# Designing a minibinder for the molybdenum cofactor carrier

Target, molybdenum cofactor carrier: MAVIKIISGGQTGIDQLALKVARELGIETGGVTPKGFLTEDGPAPWLADYGLIDDSSPNYPPRTRRNVVDSDATVWFGSTDSSGFKLTKNCCVSAKKPFVANPNAIELENWIKNFQVNVLNVAGNRASKLSSVGKYQAQNALTLALIN

Starting binder: QELDEADFEFVLQKESGAEIWFATREDALDYRRKAKRRGDNGIVAAYALPHKELLSGPVVYFDAALDQ

Here is the predicted structure of the unmutated complex.
Amino acid sequence: MAVIKIISGGQTGIDQLALKVARELGIETGGVTPKGFLTEDGPAPWLADYGLIDDSSPNYPPRTRRNVVDSDATVWFGSTDSSGFKLTKNCCVSAKKPFVANPNAIELENWIKNFQVNVLNVAGNRASKLSSVGKYQAQNALTLALIN
Amino acid sequence: QELDEADFEFVLQKESGAEIWFATREDALDYRRKAKRRGDNGIVAAYALPHKELLSGPVVYFDAALDQ
Repeated sequence: MAVIKIISGGQTGIDQLALKVARELGIETGGVTPKGFLTEDGPAPWLADYGLIDDSSPNYPPRTRRNVVDSDATVWFGSTDSSGFKLTKNCCVSAKKPFVANPNAIELENWIKNFQVNVLNVAGNRASKLSSVGKYQAQNALTLALIN
Repeated sequence: QELDEADFEFVLQKESGAEIWFATREDALDYRRKAKRRGDNGIVAAYALPHKELLSGPVVYFDAALDQ
């Protein structure tokens, strides 16, 4: 089985990177943002063109939980000592959904196959917390795992 | 002592630095067994973490997961 849909929360950084990688590979995109398509950089209504919808709440936790529940599994890229990581991890563990942090391409591919993931939720650091190296590593892992 | 799902979360750590998280011990052990069968020898640690909301205790390694 292969990933047929990538969803994210629409935040700057990893969330938006995942949408762009998926689009380039011809993979359907979606997900839920806070009310108003909010990001670190303000409203991003262009996210609707990637199939994202906004939540009724302006807060992060409700839409993070929705994206976890609406996916088969969640991957995280970035620092594991942030409040965003803790929230995402807790949602996944509570929902009994697979969760992996910082996989390389081979690890991500194997994990996707192991759990037969069709809808993948991608989360991670927002742009203001994301290094150039971290961004490249996430892009490489996603691109290579999703091609295979 | 048995590890309880209500008190702990389970992690497999890869040599690469990747972390695979599970709600149950059984799921972590099952994943490791499957990885071993496909020739993936990169899992270097298996441990349980207390739920931070209830506990601040030390990380507990479950060595039995490494012997499978």

All structures and binding effects described here are predicted by computation rather than measured in a laboratory.

## 1. A18I/E19Q/A23R

The binder's E19, on its second strand, forms a backbone hydrogen bond with target A101. Binder A18 grazes target A101, N102, P103 and E107, while A23 brushes target V93 and K96. How does A18I/E19Q/A23R compare with the reference, the best design so far and here the starting binder?

Result: A large predicted loss, with no reliable pose, so the reference stays. Bulkier side chains may crowd the strand pairing, but no single substitution can be blamed.

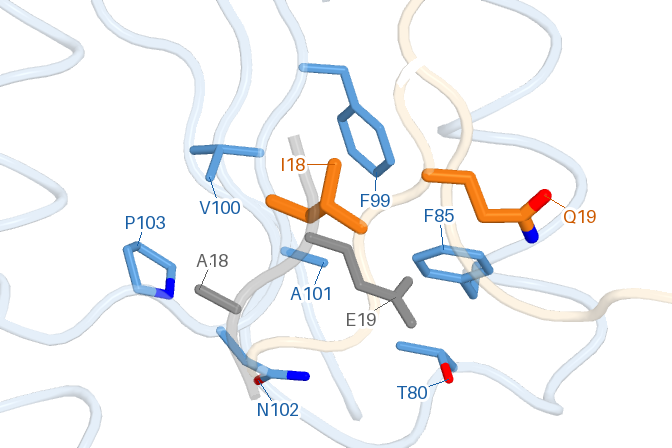
Binder E19Q and A18I, overlaid on the reference pose near target F99, V100 and A101, with old side chains gray, new ones orange and target residues blue. Dashes in these pictures mark polar contacts in a single prediction; only those that persist from model to model count as bonds in the text.

## 2. R38Q

On the binder's first helix, R38 rests against target N110. What happens with the shorter, neutral side chain of R38Q?

Result: The variant is inferior by the score. Q38 only grazes target N114, although binder I20 now packs against target V100. Arginine's reach is probably needed to meet N110.

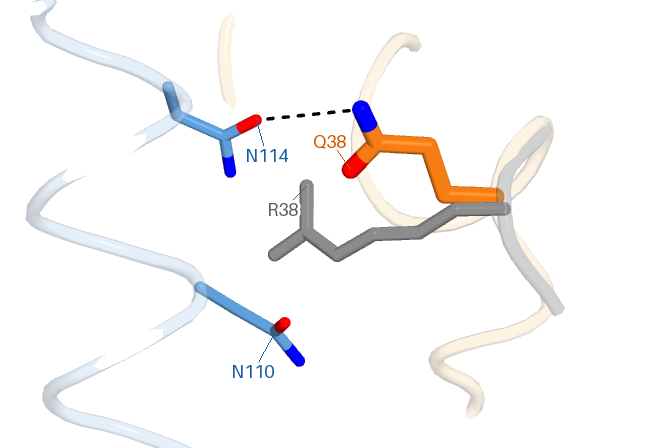
Binder R38Q with target N110 and N114.

## 3. E19K/I20V/Y31K

Binder E19 pairs with target A101, I20 lightly touches target F99, V100 and W111, and the helical Y31 packs against target W111, N114 and F115. What does E19K/I20V/Y31K do?

Result: The predicted loss is large, and the complex has no dependable pose. Lysine may suit the aromatic patch poorly, though the charge reversal at 19 or the smaller valine could also matter.

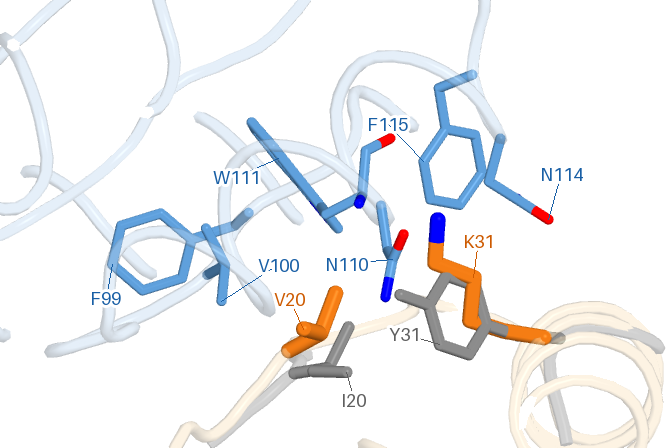
Binder Y31K and I20V, overlaid on the reference pose near target F99, V100, W111 and F115.

## 4. Y61K

Y61 lies in a binder loop and has no lasting contact with the target. Does Y61K make a difference?

Result: A predicted gain makes this the new reference. K61 also stays clear of the target, but binder F22 now packs against target F115, and A23 against target K96. The effect is presumably indirect, perhaps a shift in how the binder sits.

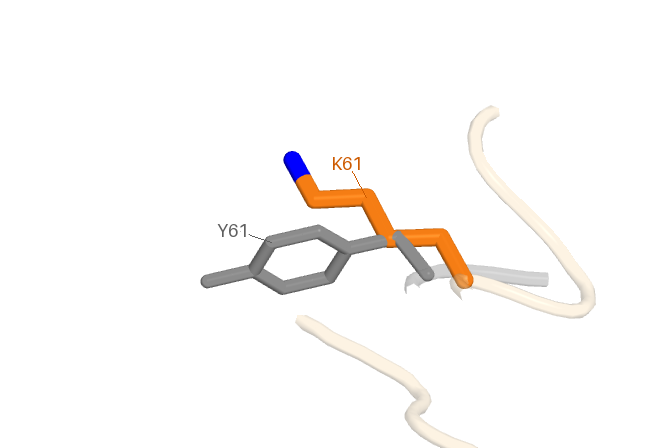
Binder Y61K, with no target residue close enough to draw.

## 5. K34V

K34, on the binder's first helix, just brushes target N114. How does the small, branched side chain of K34V fare?

Result: It is far inferior by the score and yields no trustworthy pose. So light a contact hardly explains this. Valine favors helices less than lysine does and may unsettle the one carrying Y31 and R38.

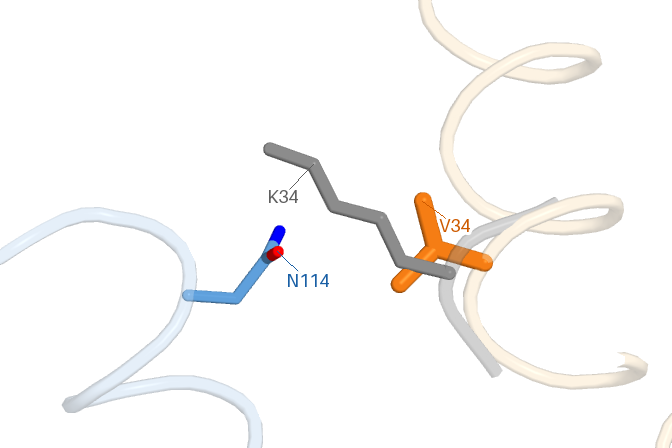
Binder K34V beside target N114.

## 6. E9Y

On the binder's first strand, E9 forms a salt bridge with target K89 and packs against K89 and V93. What follows from E9Y?

Result: The variant suffers a large predicted loss, and its placement is uncertain. Tyrosine offers more surface for packing but no negative charge, so the missing salt bridge is a likely contributor.

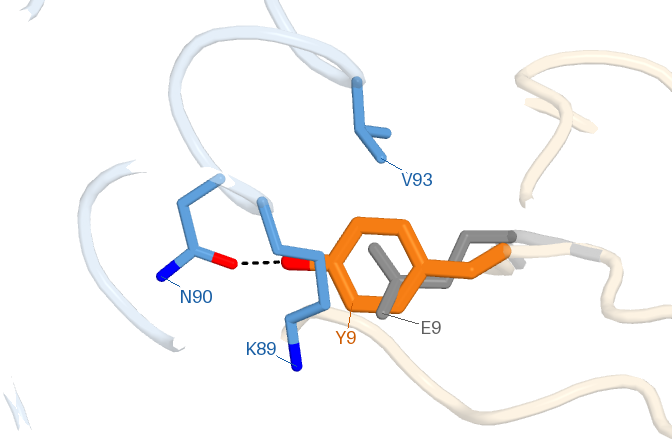
Binder E9Y with target K89, N90 and V93.

## 7. E19D

Binder E19 bonds to target A101 through its backbone. What is the effect of E19D, which keeps the charge and shortens the side chain by one carbon?

Result: A large predicted loss. The backbone bond survives, so the contacts leave the drop unexplained. Aspartate is a poor strand former and may destabilize this stretch of the binder.

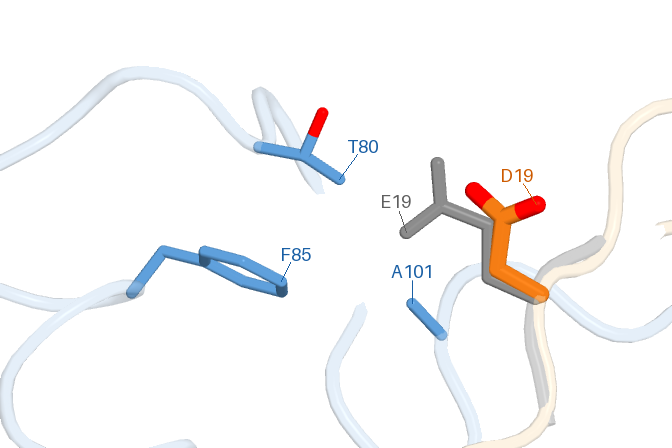
Binder E19D with target T80, F85 and A101.

## 8. K14R/L29K/L55P

Binder K14, on the first strand, packs against target E107 and forms a salt bridge with it. Neither L29 in the first helix nor L55 in a loop touches the target steadily. Where does K14R/L29K/L55P land?

Result: It is superior by the score and becomes the reference. R14 keeps both interactions with E107, while K29 and P55 stay off the interface. Binder A23 gains packing against target V93, and K52 against target N90, as F22 loses target F115. Arginine's broad charged group may suit E107, but the credit belongs to the three substitutions together.

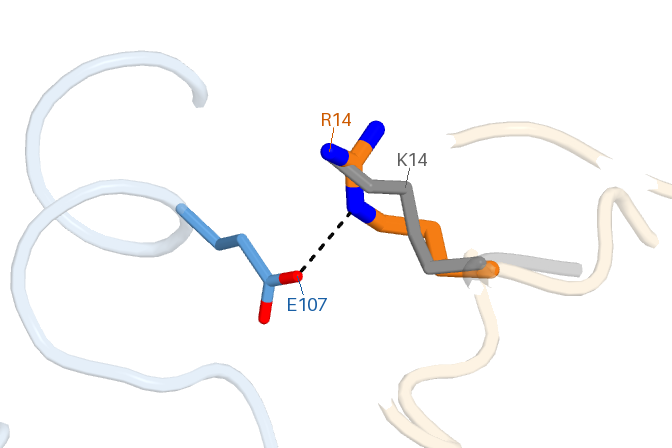
Binder K14R beside target E107.

## 9. K34V

Binder K34 still grazes target N114. How does K34V behave in the updated reference?

Result: Again the predicted loss is large. V34 brushes N114 much as lysine does, and binder K52 loses its packing against target N90. With the local contact so little changed, a disturbed helix remains a plausible cause.

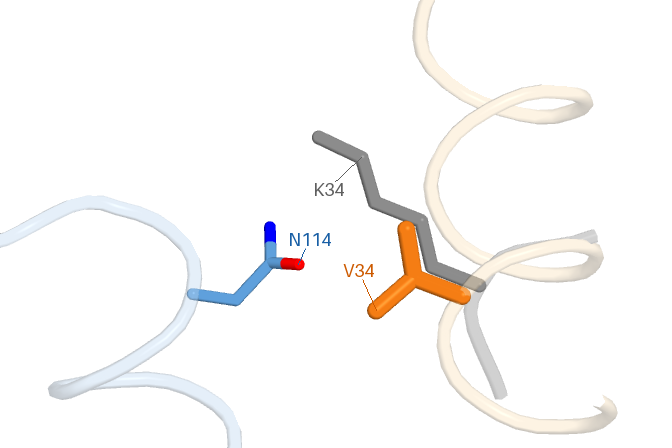
Binder K34V next to target N114.

## 10. D4S

D4 sits in a loop near the binder's N-terminus, without steady target contact. What comes of removing its charge with D4S?

Result: The variant brings a predicted gain and takes over as the reference. S4 makes no lasting contact either, and binder K52 lets go of target N90, which suggests that this contact is dispensable. The contacts do not account for the gain.

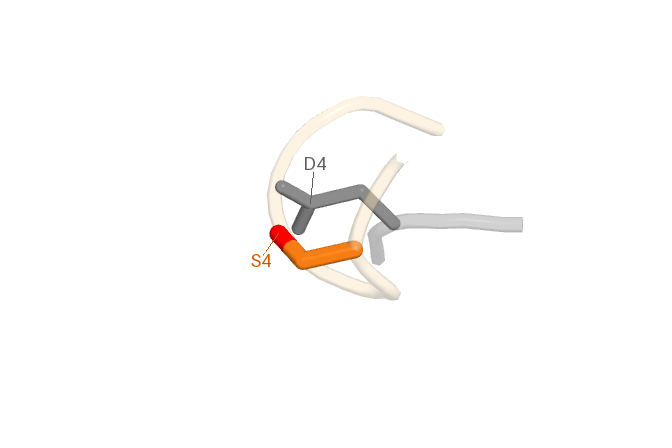
Binder D4S, with no target residue near enough to show.

## 11. H51R

In a binder loop, H51 lightly touches target V93. How does the longer, positively charged side chain of H51R compare?

Result: By the score it is superior, and it is carried forward as the reference. R51 still only grazes V93, but binder E9 regains packing there that has come and gone in earlier references. Arginine may help indirectly by positioning that glutamate.

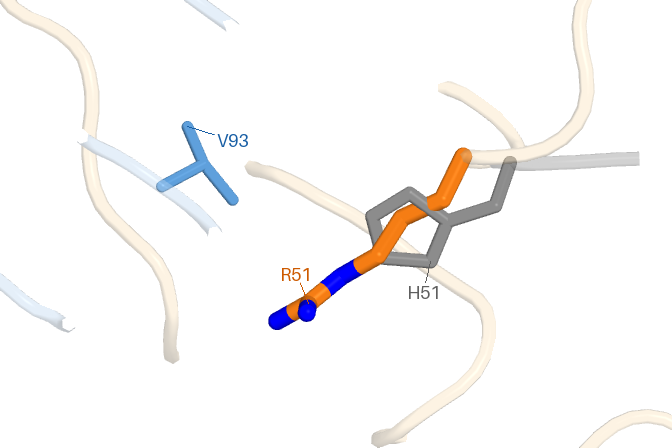
Binder H51R beside target V93.

## 12. Y31Q/R51A/E53A

Binder Y31 lies against target W111, N114 and F115, while the loop residues R51 and E53 skim target V93 and K86, respectively. What does Y31Q/R51A/E53A bring?

Result: A large predicted loss, with no convincing pose. The missing ring is the natural suspect, since it supplies the most packing of the three, but the two alanines may share the blame.

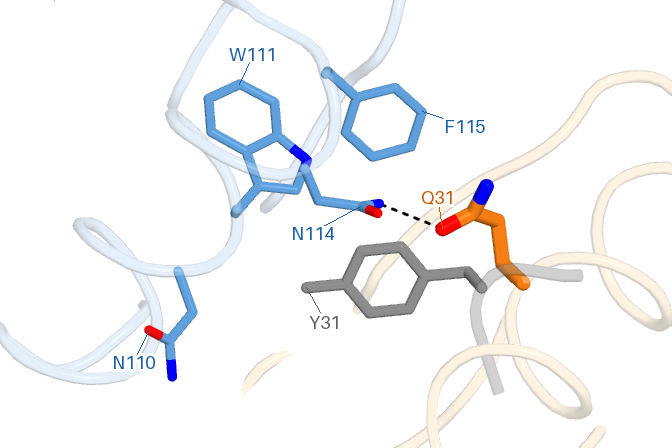
Binder Y31Q with target N110, W111, N114 and F115.

## 13. Y31F/R38S/R51H

Binder Y31 covers the target's W111, N114 and F115, R38 meets target N110, and R51 brushes target V93. How does Y31F/R38S/R51H compare?

Result: This combination is inferior by the score. F31 keeps all of tyrosine's packing partners and H51 still grazes V93, but S38 has no steady target contact. Shortening R38 and undoing H51R could each explain the loss, so the effect of phenylalanine itself remains open.

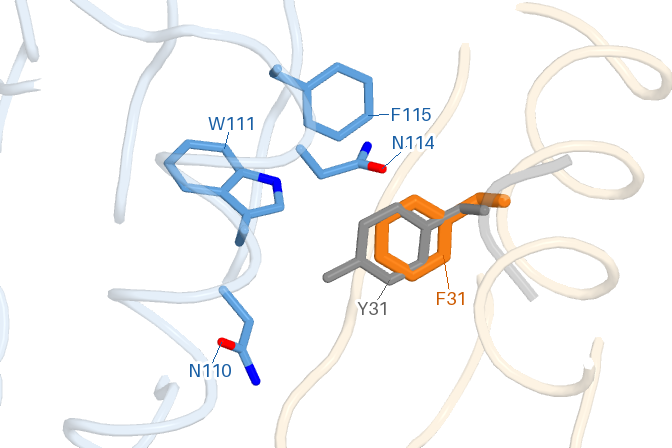
Binder Y31F with target N110, W111, N114 and F115.

## 14. E19A

The bond from binder E19 to target A101 uses only main-chain atoms. What happens when E19A trims the side chain to a methyl group?

Result: There is a predicted loss, milder than with aspartate. A19 keeps the backbone bond, so glutamate evidently adds something more. Its side chain may support the strand or favor its surroundings in a way that neither shorter residue matches.

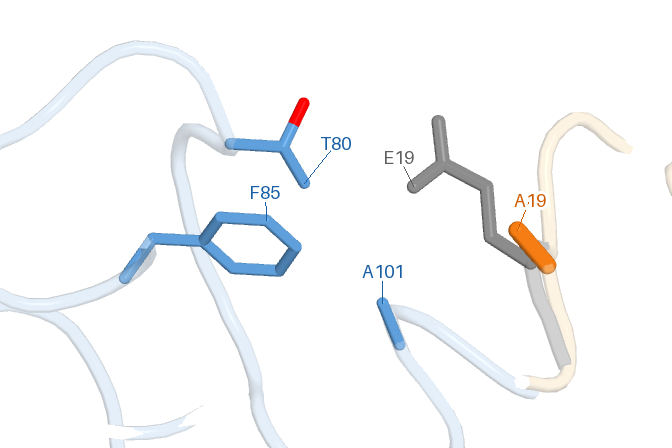
Binder E19A with target T80, F85 and A101.

## 15. E9D

Binder E9 packs against target K89 and V93 and pairs with the charge of K89. What does the shorter acid of E9D do here?

Result: The variant ranks far inferior by the score. D9 keeps the salt bridge and the V93 contact but no longer packs along K89, and binder A23 loses target K96. Charge alone seems insufficient, and glutamate's extra carbon probably provides both packing and spacing.

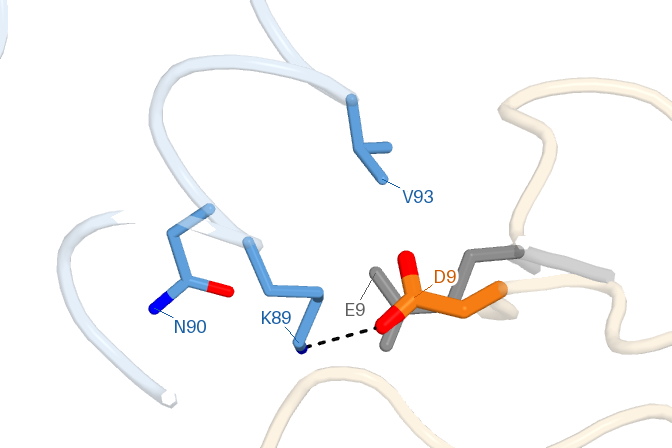
Binder E9D with target K89, N90 and V93.

## 16. E19D

Binder E19 still pairs with target A101, and the reference has changed elsewhere since aspartate was tried. How does E19D fare now?

Result: Once more a large predicted loss, this time without a reliable pose. The same outcome in two backgrounds supports the idea that aspartate suits this strand poorly.

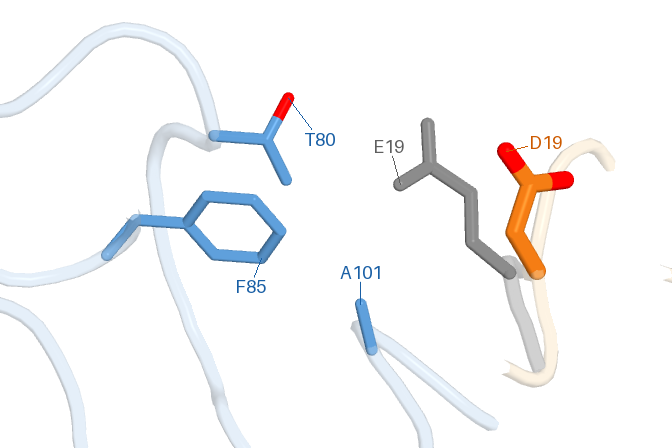
Binder E19D near target T80, F85 and A101.

## 17. E9W

Binder E9 lies against target V93 and K89, forming a salt bridge with the lysine. What is the effect of the broad indole ring of E9W?

Result: The predicted loss is large, and no clear pose emerges. Like tyrosine, tryptophan removes the charge and adds bulk. Taken with aspartate, this suggests that the site needs both glutamate's charge and its shape.

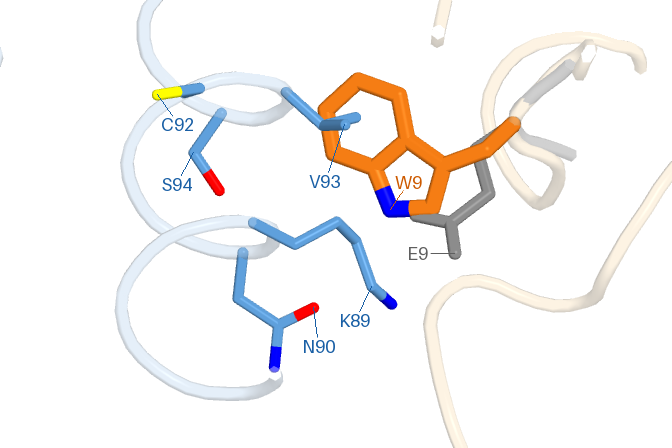
Binder E9W, overlaid on the reference pose near target K89, N90 and V93.

## 18. A23V

A23, in the loop after the binder's second strand, packs against target V93 and K96. What changes with the two extra methyl groups of A23V?

Result: Valine is inferior by the score. It keeps both contacts, and binder F22 regains target F115, so lost packing is not the explanation. A branched side chain may fit this snug spot less comfortably.

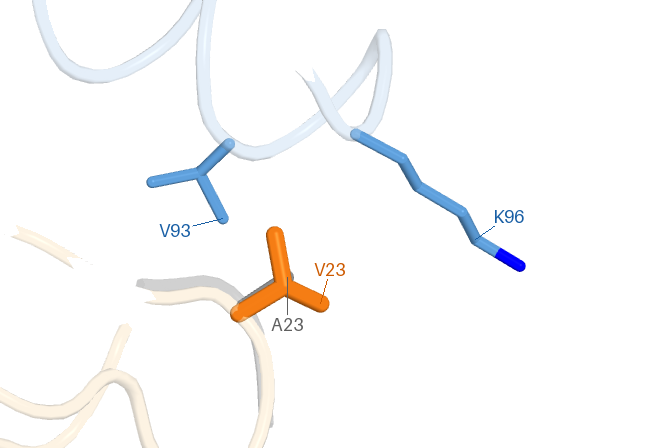
Binder A23V with target V93 and K96.

## 19. A18V/Y31D/K34I

Binder A18 grazes target A101, N102, P103 and E107, Y31 packs against target W111, N114 and F115, and K34 brushes target N114. What comes of A18V/Y31D/K34I?

Result: A large predicted loss, with the binder's position unresolved. Aspartate puts a charge against aromatic rings, isoleucine is branched like the valine tried at 34, and V18 adds bulk. Any of these could contribute.

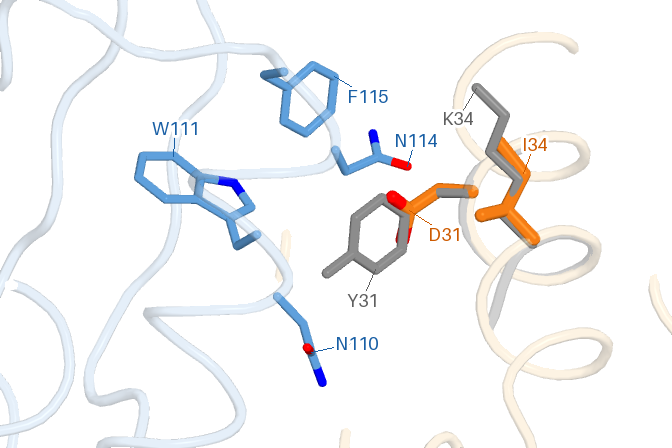
Binder Y31D and K34I, overlaid on the reference pose near target N110, W111, N114 and F115.

## The best design

Variant 11 is the best overall, carrying D4S/K14R/L29K/H51R/L55P/Y61K. It is far superior to the starting binder by the score, and its interface is predicted with confidence.

Its sequence: QELSEADFEFVLQRESGAEIWFATREDAKDYRRKAKRRGDNGIVAAYALPRKELPSGPVVKFDAALDQ

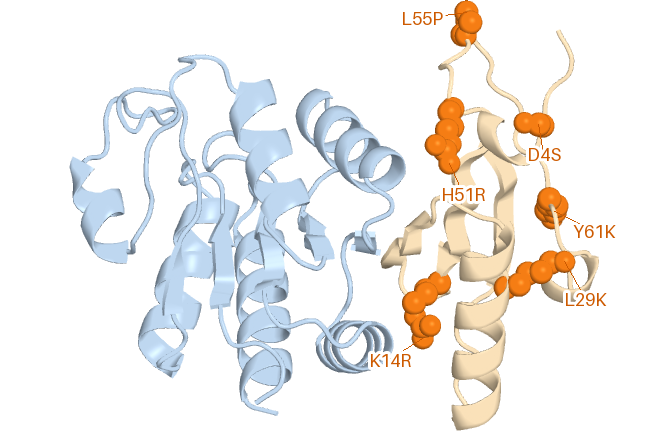
The whole final complex, with the target pale blue, the binder pale orange and side chains that differ from the start as orange spheres.

## What this target wants

The predictions favor a binder strand paired with the target's own, through backbone hydrogen bonds from E19 to target A101 and from W21 to target F99. W21, never varied, also packs against target F85, K89 and F99. Glutamate is preferred at 19, and a small alanine at 23 against target V93 and K96.

Complementary charges flank this pairing. Binder E9 meets target K89, while R14, or lysine in earlier references, forms a salt bridge with target E107, which also hydrogen-bonds to binder S16. On the binder's helix, the predictions favor the long R38 against target N110 and an aromatic ring at 31 against target W111, N114 and F115, although position 31 is never changed alone.

They disfavor aspartate or aromatic rings at binder position 9, aspartate or alanine at 19, valine at 23 or 34, and shorter side chains at 38. The predicted gains come from keeping the core contacts while changing residues at the rim or away from the interface.